# Exploring a nanobody's interface, mutation by mutation

The target was the molybdopterin synthase sulfur carrier subunit from *Rhodopirellula*.

Target sequence: MNEPRSIEVLLFAGASEAADGADRVIVQSHENTTASDLMKQLADQYAALAPLAQRSRLAIDQKYVSPSHVIQPGAEVALIPPVSGG

Starting nanobody, numbered sequentially along its chain: AVQLQASGGGFVQPGGSLRLSCAASGFTIPIYITGWFRQAPGKEREFVSAIYWSDGTTYYADSVKGRFTISRDNSKNTVYLQMNSLRAEDTATYYCAALVIYEETGEVRIYWGQGTQVTVSS

In silico complex, binder last:
């Protein structure tokens, strides 16, 4: 059973700009969320971030992960913008 | 490890200017993005500006567009924030942060500098 769980996602550069200057957002999620699940939840809950999320990657505990990676409780999560801004 | 040194803060009257610097030191490490954030007493930390090291693309919070300019000097691993037309609401501790990506390992690190105080008061 997947219990509710909030996940803090750090933002940088264009993502922070899109989020009205916030350096992080709180995504409502669940236990056993994968990286791909979290990305979808982020885009669904923060529409301003959806276009950028399509071109971004998640880093979990300071490392890029596969889409199937299960996010452990207490993990540090960041949305990493594309290689170039432009 | 990367260490960031933020400097250039100070006391200035409204309408004045300051130039902040963020110098990175440590091993030769490809900095991906350097950004500036600020936090006033009792307020949430907020994004100010960022620059990509690869192509120089810049981003700004709406509250500073047209007044602040971020730039880089790749030869010195230093990023600058030129702050013009300063207002009382720009008063805050300014922090620089660098996003470093180690492509061969997939490691992604965010390094934060010590803050530098900017005070805008008549």
């Amino acid at each position: 059973m997947n219990e509710p769980r909030s996940i803090e996602v750090l933002l940088f550069a264009g993502a922070s700009e899109a989020a009205d200057g916030a350096d992080r957002v709180i995504v409502q999620s669940h236990e056993n969320t994968t990286a791909s699940d979290l990305m979808k939840q982020l885009a669904d809950q923060y529409a301003a971030l959806a276009p950028l999320a399509q071109r971004s990657r998640l880093a979990i505990d300071q490392k890029y992960v596969s889409p199937s990676h299960v996010i452990q409780p207490g993990a540090e999560v960041a949305l990493i913008p594309p290689v170039s801004g432009g | 490890a990367v260490q960031l040194q933020a400097s250039g803060g100070g006391f200035v009257q409204p309408g004045g200017s300051l130039r902040l610097s963020c110098a990175a030191s440590g091993f030769t490490i490809p900095i991906y993005i350097t950004g500036w954030f600020r936090q006033a007493p009792g307020k949430e930390r907020e994004f100010v500006s960022a620059i990509y090291w690869s192509d120089g693309t810049t981003y700004y919070a709406d509250s500073v567009k047209g007044r602040f300019t971020i730039s880089r000097d790749n030869s010195k691993n230093t990023v600058y924030l030129q702050m013009n037309s300063l207002r009382a609401e720009d008063t805050a501790t300014y922090y620089c942060a660098a996003l470093v990506i180690y492509e061969e390992t997939g490691e992604v690190r965010i390094y934060w500098g010590q803050g530098t105080q900017v005070t805008v008061s008549s």

All structures and binding effects described here were computed rather than measured.

## 1. Y32→V, Y52→V and I101→F

Per the model, Y32→V, Y52→V and I101→F together probably impaired recognition severely, so the starting design was kept. Y32 in CDR1 had hydrogen-bonded to the backbone of target P81, P82 and V83, and Y52 in CDR2 to that of P82. I101 in CDR3 had rested against target Y64.

This candidate yielded no reliable pose. Valine lacks tyrosine's reach and hydroxyl, a plausible cause, but the blame could not be assigned to any one mutation.

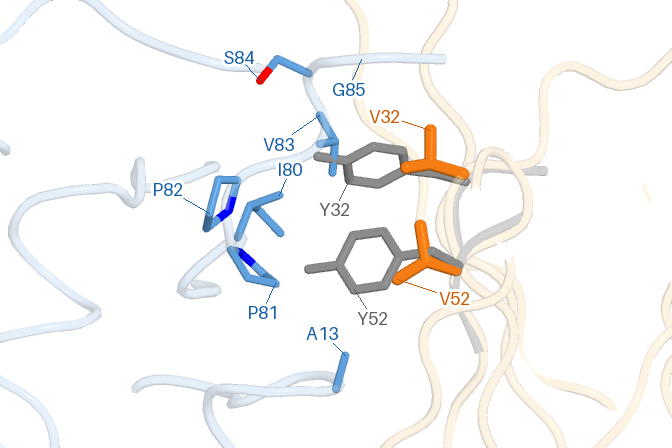
Y32→V and Y52→V near target A13 and I80 through G85, with old side chains gray, new ones orange and target residues blue. Each close-up shows one of several predicted models, with close polar atoms joined by dashes; the text goes by what most predictions agree on, which may be fewer bonds.

## 2. D55→S, L99→V and G106→E

In silico, the affinity of the D55→S, L99→V and G106→E candidate improved over the start, making it the best design so far. In CDR3, E106 kept glycine's backbone hydrogen bond with target Y64 and added packing against that residue. The smaller V99 still met target F12 but no longer I80, while position 55 stayed peripheral.

Elsewhere, binder Y52 gained packing with target A13 and P82, and binder Y32 lost its bond to P82. The added packing may have helped, although the mutations were not tested separately here.

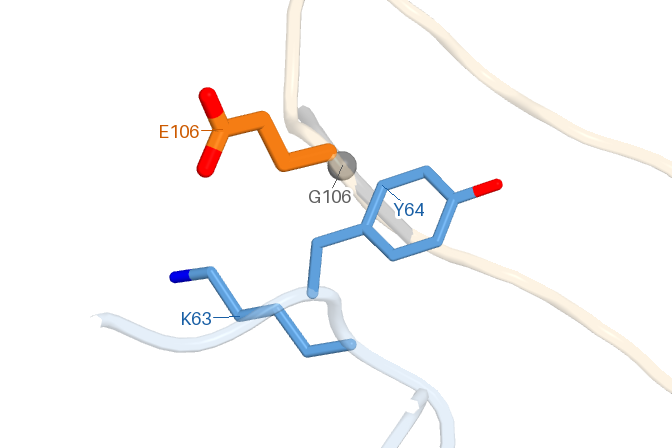
G106→E beside target K63 and Y64.

## 3. I29→S and P30→D

Consider I29→S and P30→D. The pair was predicted to help binding and was carried forward. Neither CDR1 position touched the target consistently, before or after, but binder framework residue K65 gained a salt bridge with target E17. Replacing a hydrophobic residue and a rigid proline may have let the loop settle differently; local contacts did not explain the gain.

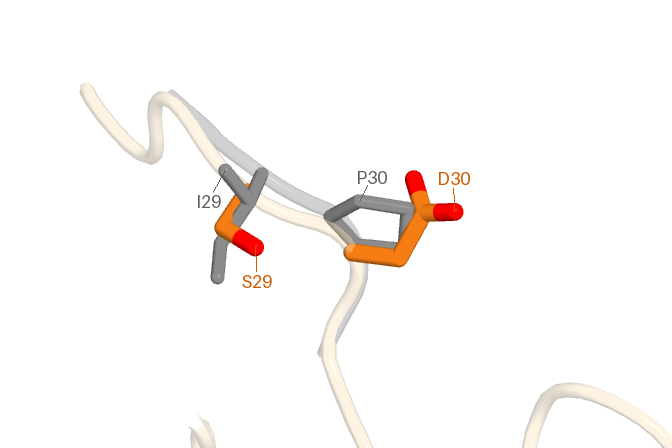
I29→S and P30→D, with no target residue near enough to draw.

## 4. Y32→F and T105→I

Under Y32→F and T105→I, predicted affinity moved downward, and neither mutation was kept. F32 lay against target P81, P82 and V83, but without a hydroxyl it lost tyrosine's hydrogen bonds to their backbone. Position 105 in CDR3 only grazed target K63 either way.

Binder T57 also lost contact with target S84, and binder K65 its bridge to E17. The missing hydroxyl seemed the likeliest cause, though it was not isolated.

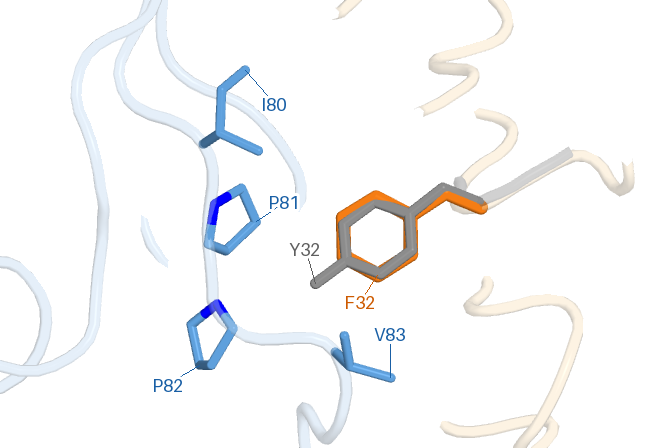
Y32→F beside target I80, P81, P82 and V83.

## 5. I101→L

Per the model, I101→L probably impaired recognition, so isoleucine stayed. I101 had packed against target Y64, whereas leucine only brushed Y64 and I80. The two side chains are equal in size but branch at different carbons, which suggested that shape mattered here as well as hydrophobicity.

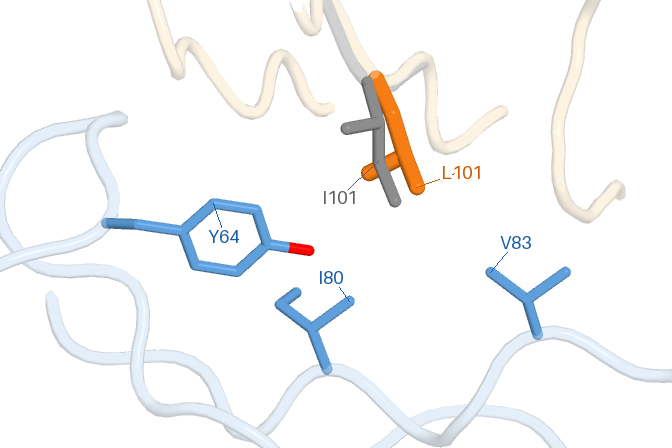
I101→L near target Y64, I80 and V83.

## 6. R109→K

In silico, the R109→K candidate's affinity was on par with the best design so far, which remained unchanged. At this CDR3 position, lysine kept arginine's packing against target Q62 but lost its hydrogen bond. The salt bridge from binder E44 to target R24 also disappeared, as did binder T57's contact with S84. These interactions apparently contributed little on balance.

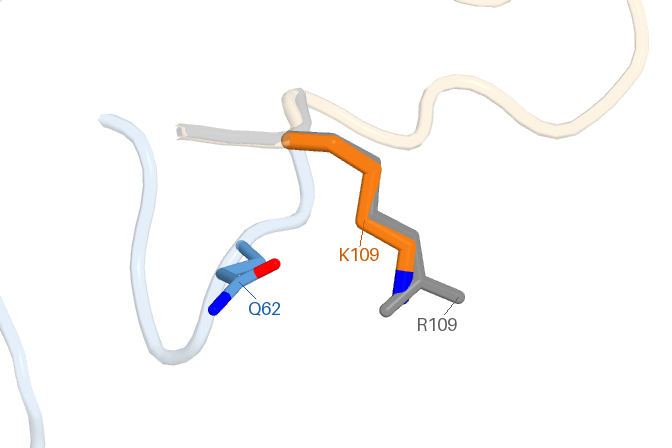
R109→K beside target Q62.

## 7. Y59→L and V108→I

Take Y59→L and V108→I. They were predicted to hurt binding badly and were dropped. Binder Y59 in CDR2 had covered target A13, G14 and E17. V108 in CDR3 had nestled among target A59, Y64 and I80, its backbone bonded to that of Q62.

The candidate could not be placed with confidence. Losing a broad aromatic surface, crowding a snug site with an extra carbon, or both could have been responsible.

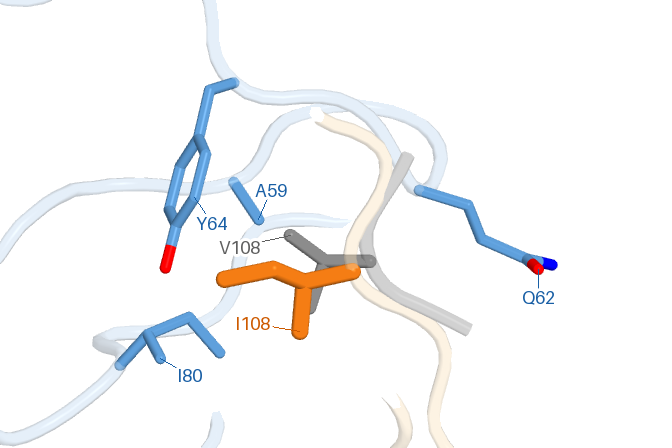
V108→I laid onto the earlier design's pose, among target A59, Q62, Y64 and I80.

## 8. A50→R, Y59→N and E106→M

Under A50→R, Y59→N and E106→M, computed affinity fell sharply, and the candidate was discarded. A50 and Y59 in CDR2 had both contacted target A13, while binder E106 had lain against target Y64.

No dependable pose emerged to show new contacts. A long, charged arginine would plausibly fit poorly in alanine's space, and asparagine offers less surface than tyrosine, but the three effects could not be separated.

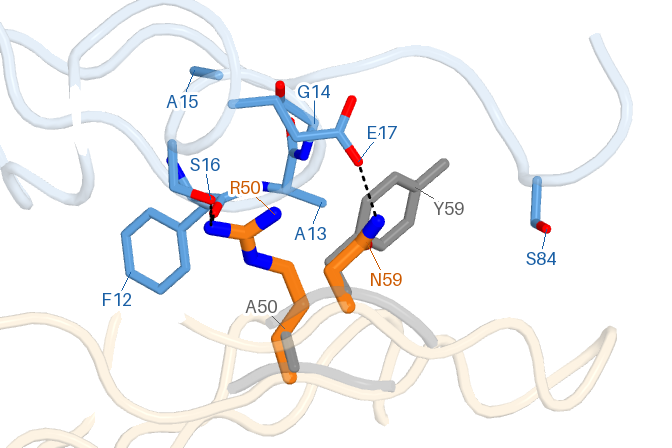
Y59→N and A50→R near target F12 through E17 and S84.

## 9. W53→R

Per the model, W53→R probably left recognition intact, and with no gain it was not adopted. Neither side chain at this CDR2 position made a lasting target contact, which may explain why so drastic a chemical change was tolerated. The bridge between binder E44 and target R24 again vanished without evident cost.

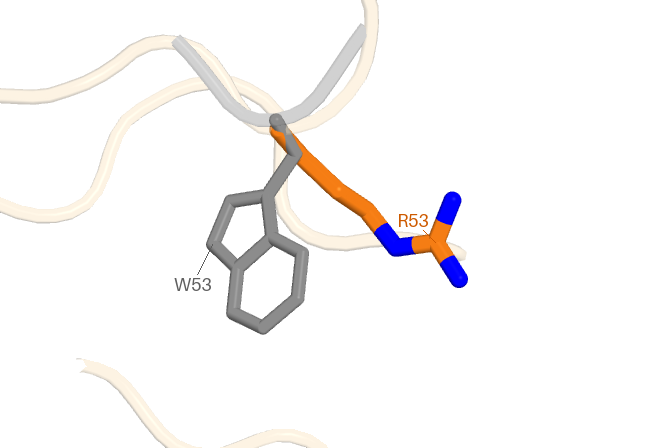
W53→R, with no target residue close enough to show.

## 10. Y32→S, Y59→L and T105→W

In silico, the affinity of the Y32→S, Y59→L and T105→W candidate declined steeply relative to the best design so far, which was retained. S32 still touched target V83 but lost the packing with I80 and the hydrogen bonds to the target backbone. L59 kept target A13 and E17 but lost G14, and W105 found no stable partner.

Binder Y52 also lost its bond to target P82. New contacts from binder I33 and I101 to target V83 evidently could not compensate. The losses pointed toward the replaced tyrosines without singling out either.

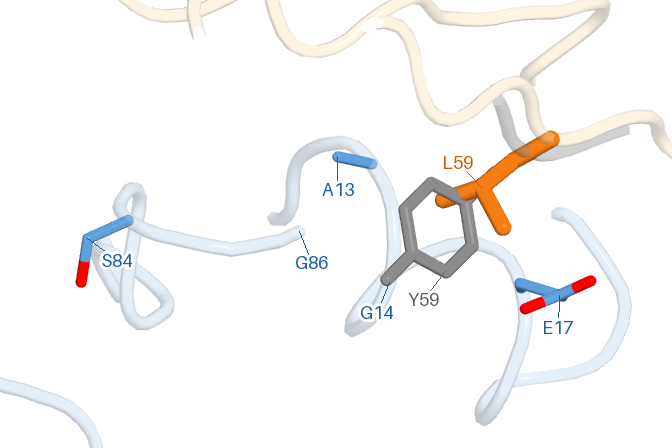
Y59→L near target A13, G14, E17, S84 and G86.

## 11. S55→D

Now consider S55→D, which restored a starting CDR2 residue. It was not predicted to change binding, and serine stayed. Aspartate hydrogen-bonded to target S84, which serine had only skimmed, while binder R109 lost its bond to target Q62. The tie suggested that candidate 2 owed its gain mainly to L99→V, G106→E or both.

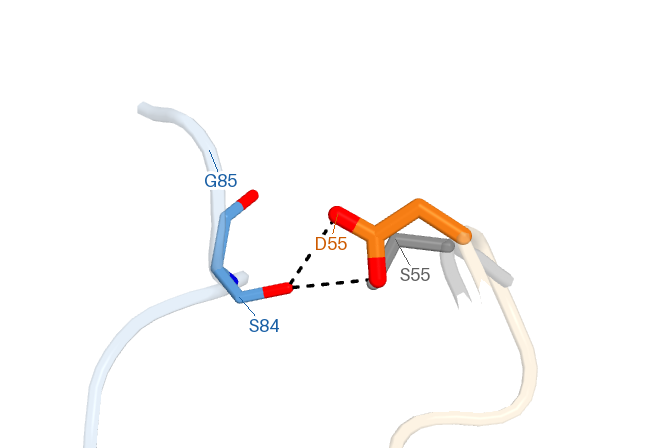
S55→D beside target S84 and G85.

## 12. Y52→V

Under Y52→V alone, modelled affinity moved downward, so tyrosine was retained. Y52 had spanned target A13, P82, V83 and S84 and hydrogen-bonded to the backbone of P82. Valine held none of these contacts, probably because it was too short. Binder T57 and K65 also lost their respective contacts with target S84 and E17.

The decline was smaller than in candidate 1, implying that the other mutations there had added to the damage, though the background design differed.

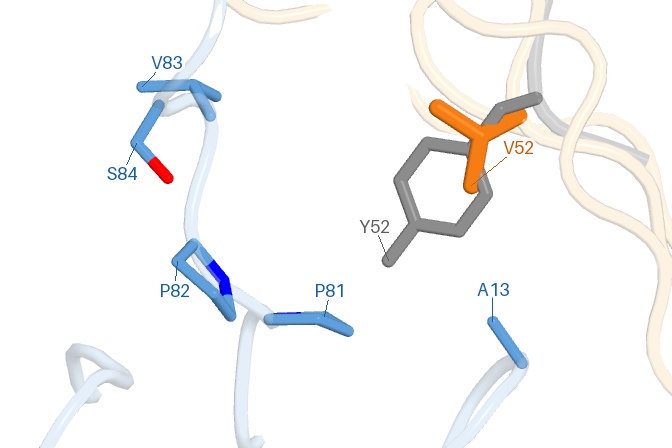
Y52→V near target A13 and P81 through S84.

## 13. R109→P

Per the model, R109→P probably enhanced recognition, and this candidate became the best design so far. Arginine had packed against target Q62 and hydrogen-bonded to it, whereas proline scarcely reached it, so these contacts did not explain the improvement.

Proline restricts backbone motion and may have steadied CDR3 in a useful shape. That would fit the neutral result with lysine, which also gave up the hydrogen bond but added no rigidity.

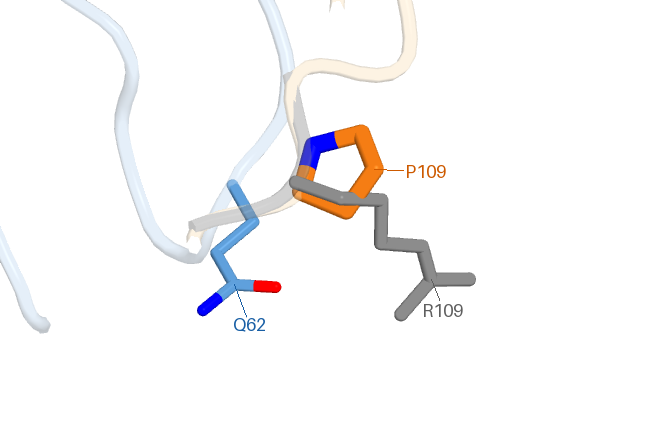
R109→P beside target Q62.

## 14. V99→W

In silico, the V99→W candidate's affinity dropped far below that of the best design so far, and valine stayed. Valine had touched only target F12, while tryptophan reached L11, F12, A78 and I80. Binder I33, F47 and A50 also gained contact with F12.

However, binder Y32 lost its packing with target I80 and its bond to P81, and binder Y52 lost target A13. The bulky ring probably disturbed the surrounding fit, costing more than its added contacts returned.

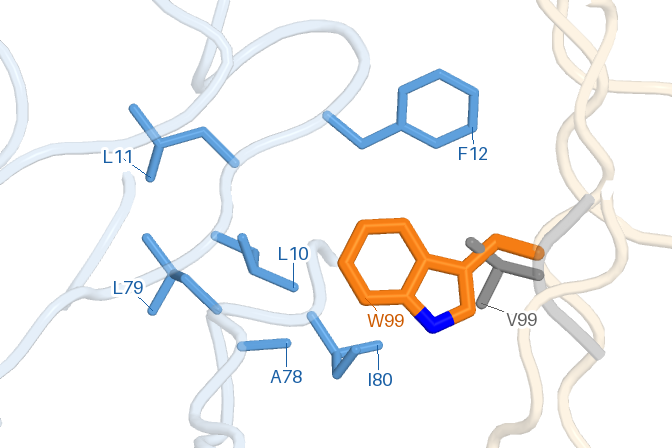
V99→W among target L10, L11, F12, A78, L79 and I80.

## 15. E106→G and P109→R

Take E106→G and P109→R, both returns to starting residues. They were predicted to hurt binding greatly and were rejected. In the best design so far, E106 packed against target Y64 and formed a salt bridge with target R57. Glycine lost both, keeping only the backbone bond to Y64. Position 109 made marginal contact with target Q62 either way.

The loss exceeded the earlier gain from proline alone, which suggested that the glutamate side chain contributed too.

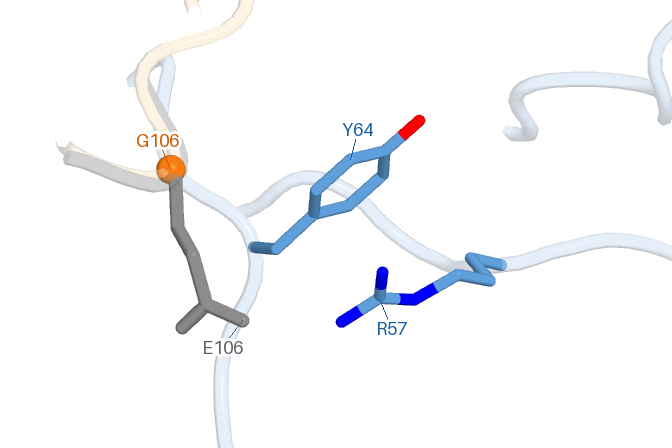
E106→G beside target R57 and Y64.

## 16. I33→L

Under I33→L, predicted affinity did not move appreciably, and isoleucine was kept. This CDR1 residue traded contacts with target A13 and P81 for one with F12. The same swap had been costly at binder position 101, but here leucine apparently found an equally useful hydrophobic partner.

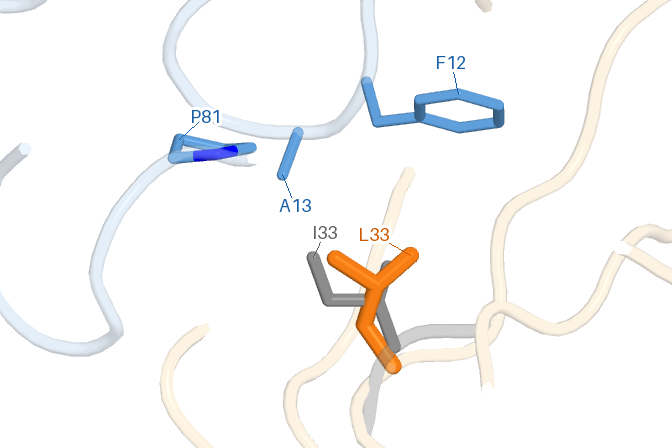
I33→L near target F12, A13 and P81.

## 17. I33→V, A97→V and E107→L

Per the model, I33→V, A97→V and E107→L together probably impaired recognition severely, and none was kept. V33 left target A13 and P81 for F12, which V97 in CDR3 also pressed against. E107 in CDR3 had only skirted target Q62 and K63, but L107 lay against target A35, L58, I60 and V65 in a shifted pose.

Binder Y32 lost its hydrogen bonds to target P81 and V83. The new leucine may have drawn the binder toward a different hydrophobic patch, though either valine could have contributed.

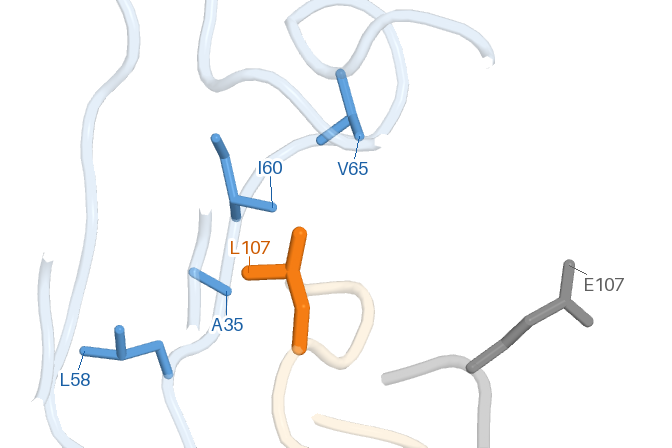
E107→L near target A35, L58, I60 and V65, with the old binder laid onto the new pose.

## What the predictions favored

The best design overall was candidate 13, predicted to bind far better than the start, with a confidently modelled interface. It carried I29→S, P30→D, D55→S, L99→V, G106→E and R109→P.

Final sequence: AVQLQASGGGFVQPGGSLRLSCAASGFTSDIYITGWFRQAPGKEREFVSAIYWSSGTTYYADSVKGRFTISRDNSKNTVYLQMNSLRAEDTATYYCAAVVIYEETEEVPIYWGQGTQVTVSS

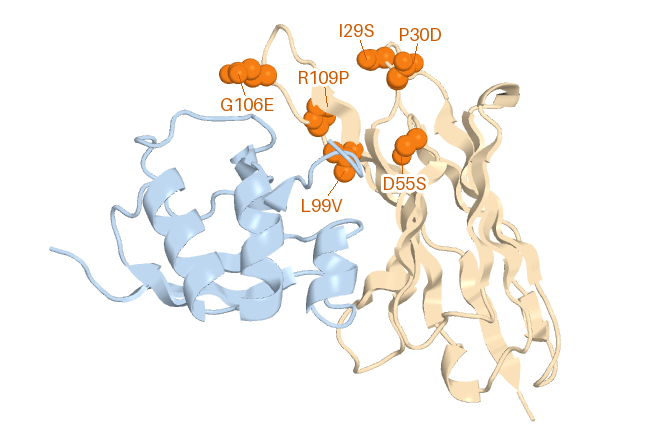
The final complex, with the target pale blue, the binder pale orange and side chains that differ from the start as orange spheres.

Against the target's P81 to V83 loop, the predictions favored tyrosines at binder positions 32 and 52, combining ring packing with hydrogen bonds to the target backbone. They appeared to favor tyrosine at 59 too, over target A13, G14 and E17, although it was never changed alone. The framework added contacts that no mutation tested directly: binder F37 against target F12, F47 against A13, S16 and E17, and salt bridges from binder R45 and K65 to target D23 and E17, respectively.

In CDR3, the favored arrangement used modestly sized hydrophobic side chains: V99 on target F12, I101 on target Y64, and V108 among target A59, Y64 and I80. Glutamate at 106 appeared to suit target R57 and Y64, and proline was preferred at 109 despite making little contact. Binder positions 33, 53 and 55 tolerated the single changes tried.

The predictions argued against replacing the interface tyrosines, putting a bulky ring at 99 or using leucine at 101. Less certainly, because they came with other mutations, a large charged residue at 50, extra bulk at 108 and a hydrophobic residue at 107 also looked worth avoiding. Extra contacts did not pay when they came at the expense of the tyrosines' hydrogen bonds to the target backbone.